Interviewer: How does a binder grip a surface where greasy side chains lie among charged ones, covering the first without stranding the second? That is the problem this site on the addiction module toxin RelE, from an unclassified Methanosphaera, poses for a minibinder.

The target: MYRTTFKEGFLEDTKKIKDKKSQENLKKKIEEIATILEFSPNHFKPLKKPLQGYSRVHVNDSFVLIFRVYSDDKTVDFVKYAHHDEAY

The starting binder: SEARRGMEELFRVMPPDLLRELEEVMAEFRRLEREEGFLTALRKVSRGAGKRFMRRLRRRSPEAFRQMVRVAGDMPEGMLFAVSLYEDQ

Folding the sequences together gives this model.
Amino acid sequence: MYRTTFKEGFLEDTKKIKDKKSQENLKKKIEEIATILEFSPNHFKPLKKPLQGYSRVHVNDSFVLIFRVYSDDKTVDFVKYAHHDEAY
Amino acid sequence: SEARRGMEELFRVMPPDLLRELEEVMAEFRRLEREEGFLTALRKVSRGAGKRFMRRLRRRSPEAFRQMVRVAGDMPEGMLFAVSLYEDQ
Repeated sequence: MYRTTFKEGFLEDTKKIKDKKSQENLKKKIEEIATILEFSPNHFKPLKKPLQGYSRVHVNDSFVLIFRVYSDDKTVDFVKYAHHDEAY
Repeated sequence: SEARRGMEELFRVMPPDLLRELEEVMAEFRRLEREEGFLTALRKVSRGAGKRFMRRLRRRSPEAFRQMVRVAGDMPEGMLFAVSLYEDQ
């Protein structure tokens, strides 16, 4: 799968996720994204301003995972985990 | 396989004391993940022992550092991708 990196903002955003099940669910989503990118680097459509160049996936009904794909380096950088109303 | 060959090359070029440190970082990650969960382990290791290891690896052996980066996504153990924050430091 793609190599994963994590911004400090992502580490802080996820600090509030205390229960192991929710942490495992996010881990599985991260692994899913990184695996998809190995076969389909353009699978996730880029967002428009102000997050131009980033992509977004829903983790659950309320939260999104924001990341950037660097296909030349086979790297995906996770930058934010936020409520979809606050993901700007 | 390419993943196996990549890992074998990493172990060949890595200084033995740094290989031991890598094993210790991985063991700490597994313990924290088991006890406190994936995100807690990721946060603590990438700010602590994992960051120190990657910084020392880069200084001591640029070749082994580059090889670690190449194989991080092919490793069956997810904890190595959790300590890959070196490029943003």

Designer: Every structure and outcome here is computed, and none is measured. Swaps always refer to the binder.

Interviewer: Round one is p.Leu42Phe/p.Arg47His/p.Asp88Gln. Leu42 rests on target Phe6 and Leu11, Arg47 pairs with target Glu8 and Glu12, and Asp88 with target Lys7. What happens to binding strength?

Designer: Predicted strength falls steeply. Phe42 keeps the same partners, but His47 and Gln88 form no salt bridges, and the binder shifts. Losing those charge pairs probably contributes.

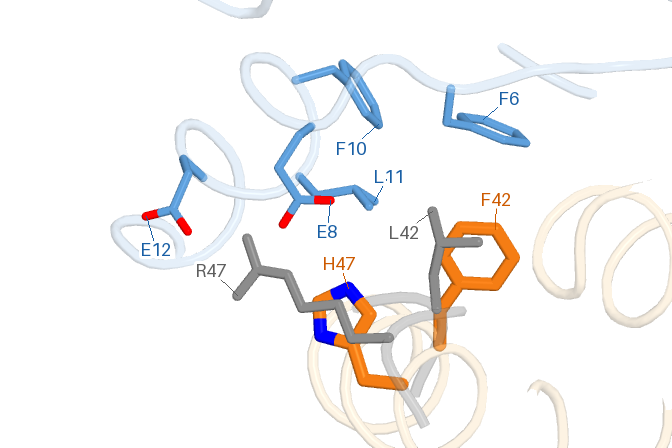
The swaps p.Leu42Phe/p.Arg47His near target Phe6, Glu8, Leu11 and Glu12, with old side chains gray, new ones orange and target residues blue. The close-ups each come from a single predicted structure, whose polar contacts are dashed; the text follows the consensus of the predictions, so the two can differ.

Interviewer: In p.Phe38Met/p.Tyr86Met, Phe38 lies against target Lys27, while Tyr86 grazes target Arg3. I'm curious: is RelE held more firmly?

Designer: No, much less firmly, by prediction. No reliable placement emerges. A flat ring may suit the lysine's hydrocarbon stem better than methionine does, though two rings go at once.

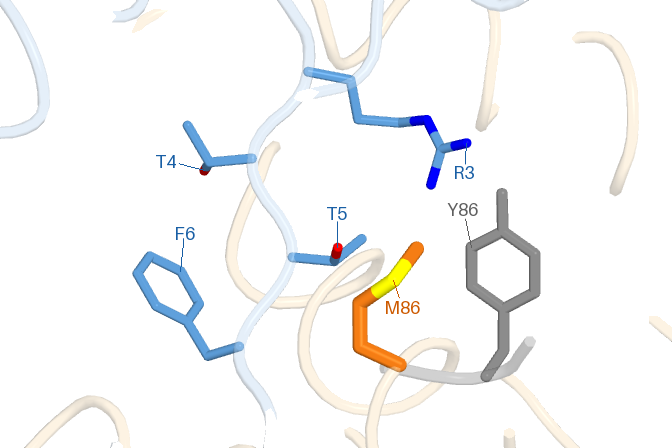
The swap p.Tyr86Met, overlaid on the earlier pose, near target Arg3.

Interviewer: Next is p.Glu23Ala/p.Leu39Met/p.Leu85Met. Binder Glu23 has no stable contact, Leu39 nestles among target Phe10, Thr14, Ile17, Gln23 and Leu26, and Leu85 skims target Thr5. I can only afford improvements. Does this qualify?

Designer: It doesn't; predicted binding is about flat, so the starting binder stays. Met39 fills much the same pocket, minus Ile17. Elsewhere, new hydrogen bonds may offset losses that include a salt bridge.

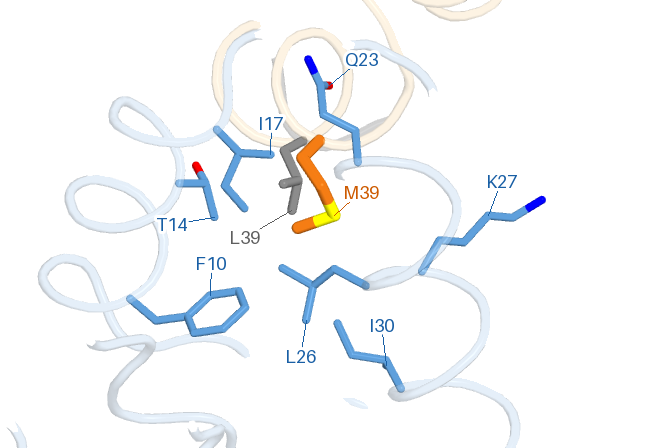
The swap p.Leu39Met among target Phe10, Thr14, Ile17 and Leu26.

Interviewer: Then p.Leu39Met/p.Phe81Val/p.Glu87Gln changes that pocket leucine and two residues with no lasting target contact. Better, worse or tie?

Designer: Better, as modelled, and this becomes the working design. The pose shifts, Met39 occupies the pocket, Val81 meets target Phe6, and binder Arg43 hydrogen-bonds to target Thr14. The smaller valine may let its helix settle against RelE, but no swap is isolated.

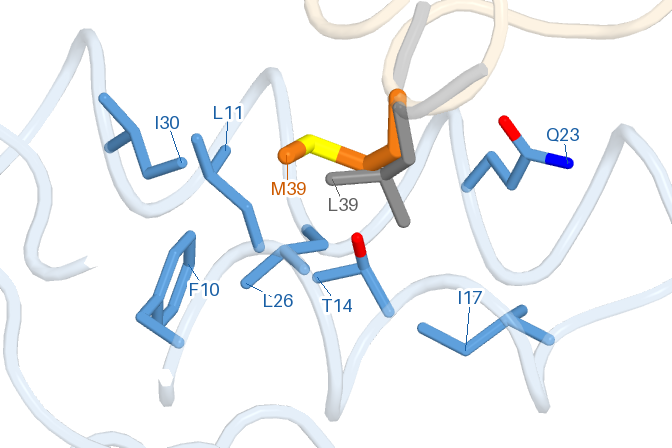
The swap p.Leu39Met beside target Phe10, Leu11, Gln23 and Leu26.

Interviewer: With p.Met39Ser/p.Gly73Trp, we replace the pocket methionine and a loop glycine that brushes target Arg3. Is this worse than the working design?

Designer: Yes, it is predicted to bind far worse, with no dependable pose. Serine probably leaves the greasy pocket underfilled, and tryptophan may crowd the loop.

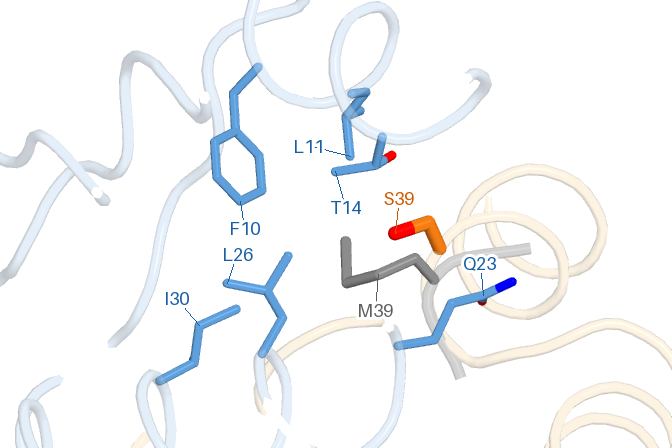
The swap p.Met39Ser, overlaid on the earlier pose, near target Phe10 and Leu26.

Interviewer: Consider p.Gly37Ala/p.Phe38Leu/p.Glu77Ser. Loop residue Gly37 grazes target Lys20 and Gln23, Phe38 covers target Lys27, and Glu77 leans on target Phe6. What is the impact?

Designer: Computed binding weakens greatly, and the placement is uncertain. Alanine could strain the turn, while the smaller replacements could give up packing.

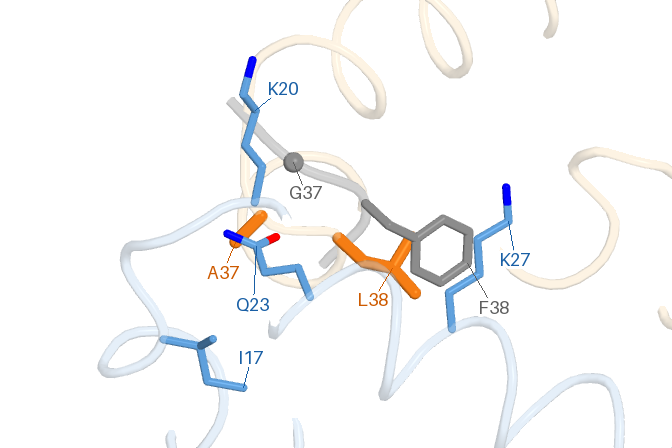
The swaps p.Gly37Ala/p.Phe38Leu, overlaid on the earlier pose, near target Lys20, Gln23 and Lys27.

Interviewer: In p.Glu33Trp/p.Met39Ser/p.Thr40Gln, Glu33 pairs with target Lys27 near Glu24, while the backbones of Met39 and Thr40 hydrogen-bond to target Gln23. Does the hold tighten?

Designer: No, the predicted hold is far looser, without a settled pose. Ser39 is again a suspect, as is removing the acid facing Lys27.

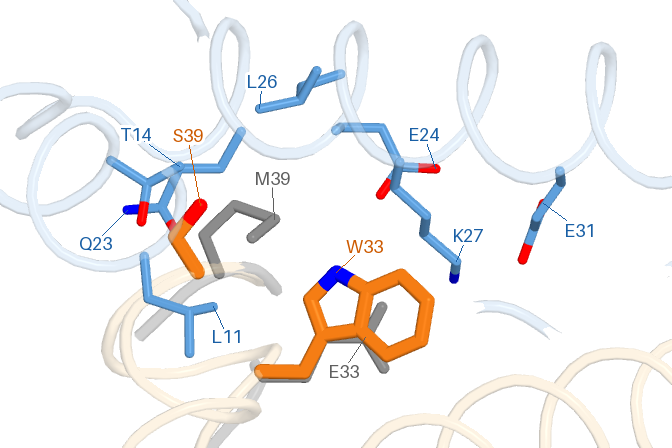
The swaps p.Glu33Trp/p.Met39Ser, overlaid on the earlier pose, near target Gln23, Glu24 and Lys27.

Interviewer: For p.Phe38Trp/p.Leu85Lys, Phe38 sits on target Lys27, and Leu85 now touches target Met1 and Glu31. Does it earn a place in my budget?

Designer: It doesn't; expected binding hardly moves, so neither swap is kept. Trp38 retains Lys27 and reaches target Ile30, while Lys85 keeps only Met1. There seems to be room for a larger ring.

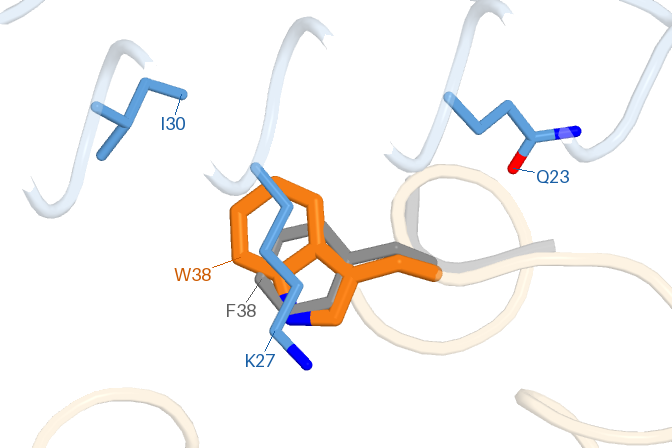
The swap p.Phe38Trp beside target Gln23, Lys27 and Ile30.

Interviewer: Take p.Arg43His/p.Ala72Glu/p.Val81His. Arg43 spans target Leu11, Thr14 and Lys15, Ala72 skims target Arg3 and Thr4, and Val81 meets target Phe6. Your tag: better, worse or tie?

Designer: Worse by a wide predicted margin, with no trustworthy arrangement. Histidine lacks arginine's reach and is more polar than valine, so either patch could suffer.

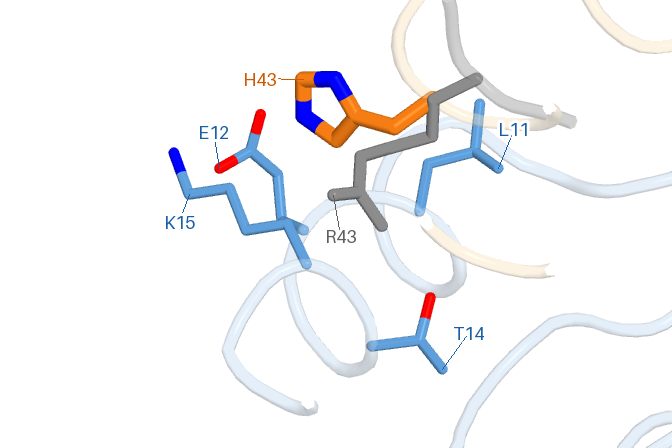
The swap p.Arg43His near target Leu11, Thr14 and Lys15.

Interviewer: Now p.Glu33Gln/p.Phe38Gln/p.Met39Arg replaces the acid and ring beside target Lys27, plus the pocket methionine. Is this a worse binder?

Designer: Yes, far worse in the prediction, and its position is unresolved. Burying arginine in a greasy pocket is probably costly, but the other swaps confound that reading.

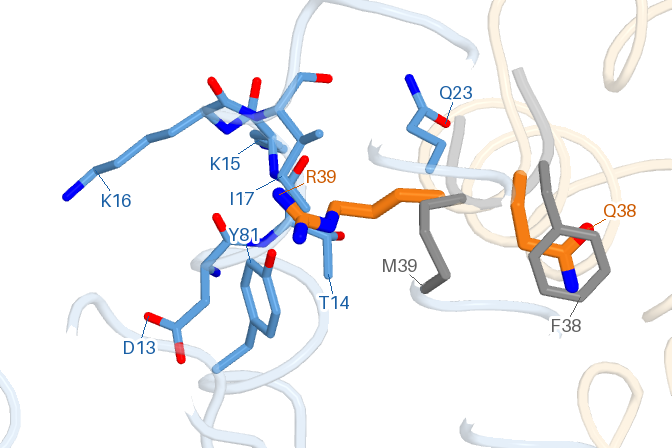
The swaps p.Phe38Gln/p.Met39Arg, overlaid on the earlier pose, near target Thr14, Ile17 and Gln23.

Interviewer: In p.Leu42Trp/p.Val69His/p.Glu77Ile, Leu42 and Glu77 both press on target Phe6, and Val69 lightly touches target Arg3. How does binding respond?

Designer: Modelled strength drops sharply, leaving no clear pose. Tryptophan may be too bulky for the space around Phe6.

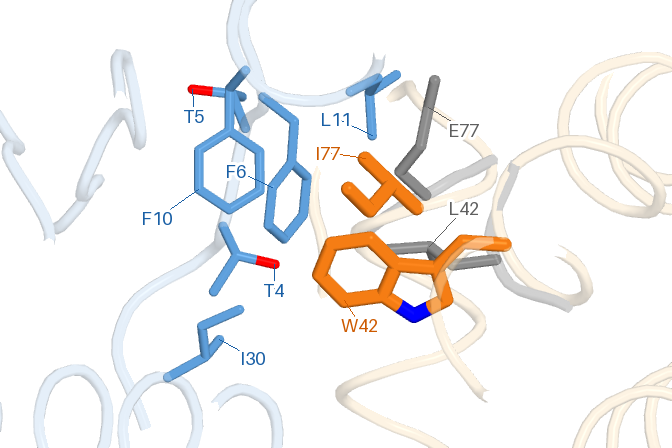
The swaps p.Leu42Trp/p.Glu77Ile, overlaid on the earlier pose, near target Phe6, Phe10 and Leu11.

Interviewer: What about p.Met75Gly/p.Leu85Met? Met75 lies in a loop without a regular target partner, and Leu85 rests on target Met1 and Glu31. Is RelE bound more firmly?

Designer: Yes, more firmly, as computed, making this the working design. Met85 keeps the same neighbours and Gly75 gains none, so the contacts don't explain the improvement.

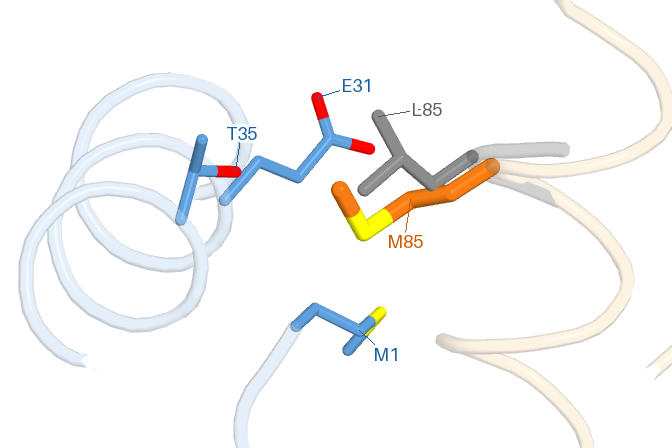
The swap p.Leu85Met beside target Met1, Glu31 and Thr35.

Interviewer: With p.Glu35Lys/p.Glu36Ser/p.Gly78Ile, Glu35 grazes target Lys20, Glu36 has a backbone hydrogen bond to target Gln23, and Gly78 brushes target Thr4. Is it worth funding?

Designer: It isn't; predicted binding plunges, and no convincing complex forms. Isoleucine may wedge the surfaces apart, and the new lysine may repel Lys20.

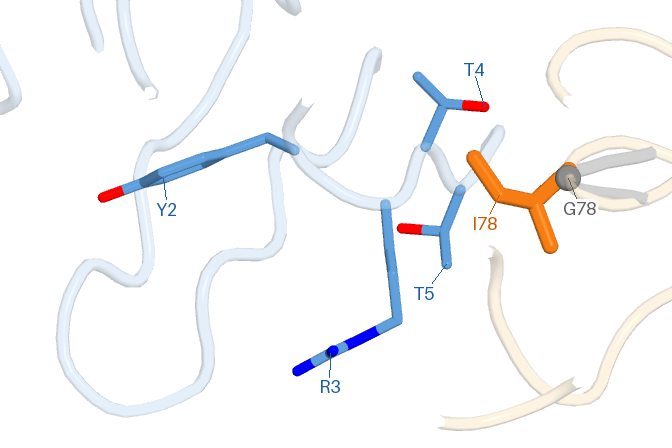
The swap p.Gly78Ile, overlaid on the earlier pose, near target Arg3, Thr4 and Thr5.

Interviewer: Then p.Phe38Trp/p.Met39Tyr changes the ring on target Lys27 and the methionine between target Phe10 and Leu26. Better, worse or tie?

Designer: Much worse, by prediction. Yet Trp38 reaches target Ile30, and Tyr39 adds target Leu11 and a hydrogen bond to Phe10's backbone. The contacts don't explain this. Since Trp38 seems tolerated in round eight, I suspect tyrosine's rigid bulk or the cost of burying its hydroxyl.

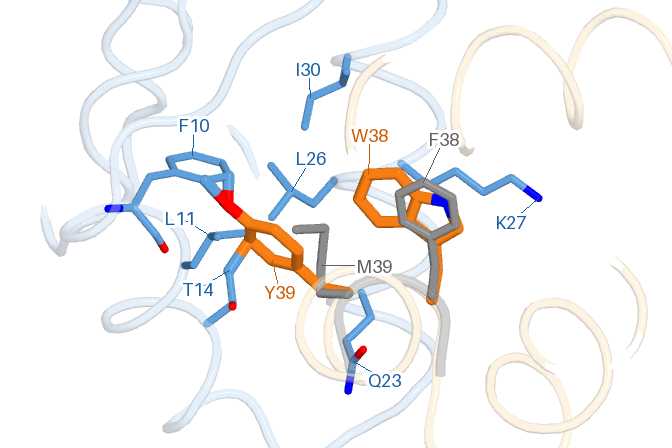
The swaps p.Phe38Trp/p.Met39Tyr among target Phe10, Leu11, Lys27 and Ile30.

Interviewer: In p.Arg30Asp/p.Glu35Gln/p.Met39Asn, Arg30 sits near the like-charged target Lys27, Glu35 skims target Lys20, and Met39 fills the pocket. Does binding suffer?

Designer: Yes, it is expected to suffer badly. Asp30 and Gln35 find no stable partners, and Asn39 leaves the pocket for target Thr35. Losing the hydrophobic anchor probably outweighs any relief from repulsion.

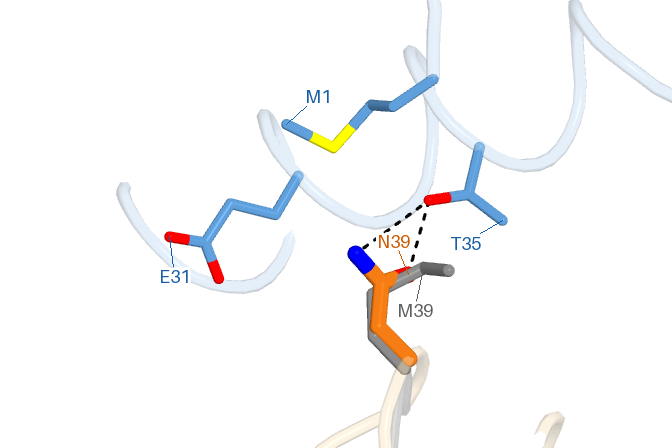
The swap p.Met39Asn, with the old binder overlaid on the new pose, near target Met1, Glu31 and Thr35.

Interviewer: For p.Arg30Ile/p.Ala72Lys/p.Met85Arg, Arg30 neighbours target Lys27, Ala72 grazes target Arg3 and Thr4, and Met85 lies on target Met1 and Glu31. What is the effect?

Designer: Predicted strength decreases greatly. The binder docks differently, with Arg85 against target Tyr70 and paired with target Asp73, while Ile30 and Lys72 make no lasting contact. Added positive charge near target Arg3 may disfavor the earlier pose.

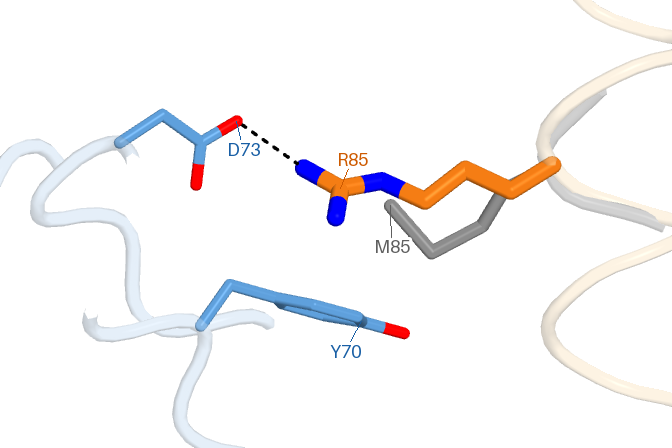
The swap p.Met85Arg, with the old binder overlaid on the new pose, near target Tyr70 and Asp73.

Interviewer: Which design comes out best overall?

Designer: The one from round twelve, carrying p.Leu39Met/p.Met75Gly/p.Phe81Val/p.Leu85Met/p.Glu87Gln. It is predicted to bind far better than the start, with a confidently modelled interface.

Its sequence: SEARRGMEELFRVMPPDLLRELEEVMAEFRRLEREEGFMTALRKVSRGAGKRFMRRLRRRSPEAFRQMVRVAGDGPEGMLVAVSMYQDQ

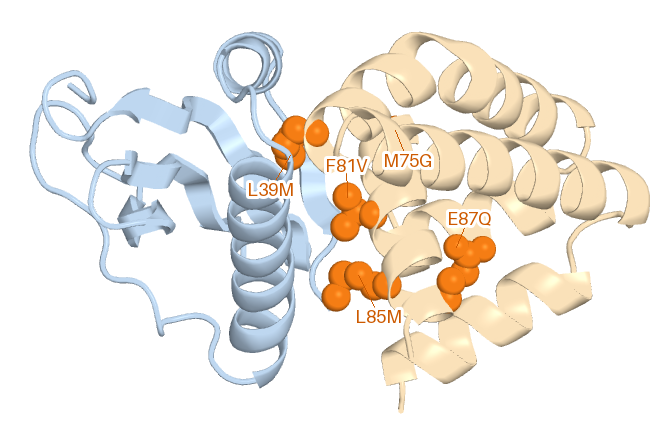
The whole final complex, with the target pale blue, the binder pale orange and side chains that differ from the start as orange spheres.

Interviewer: So what does this target want?

Designer: The predictions favor methionine or leucine at binder position 39, tucked among target Phe10, Thr14 and Leu26, and an aromatic ring at 38 over target Lys27, with the surrounding backbone hydrogen-bonded to target Gln23. The best design surrounds target Phe6 with Leu42, Glu77 and Val81, lays Met85 on target Met1 and Glu31, and stretches Arg43 across target Leu11 to Lys15. It also keeps complementary charges: Glu33 for target Lys27, and Arg47 for target Glu8 and Glu12.

They disfavor variants with small polar residues, arginine or tyrosine at binder position 39, extra bulk at 42 or 78, or broken salt bridges. Because the swaps come in groups, each of those lessons remains an inference.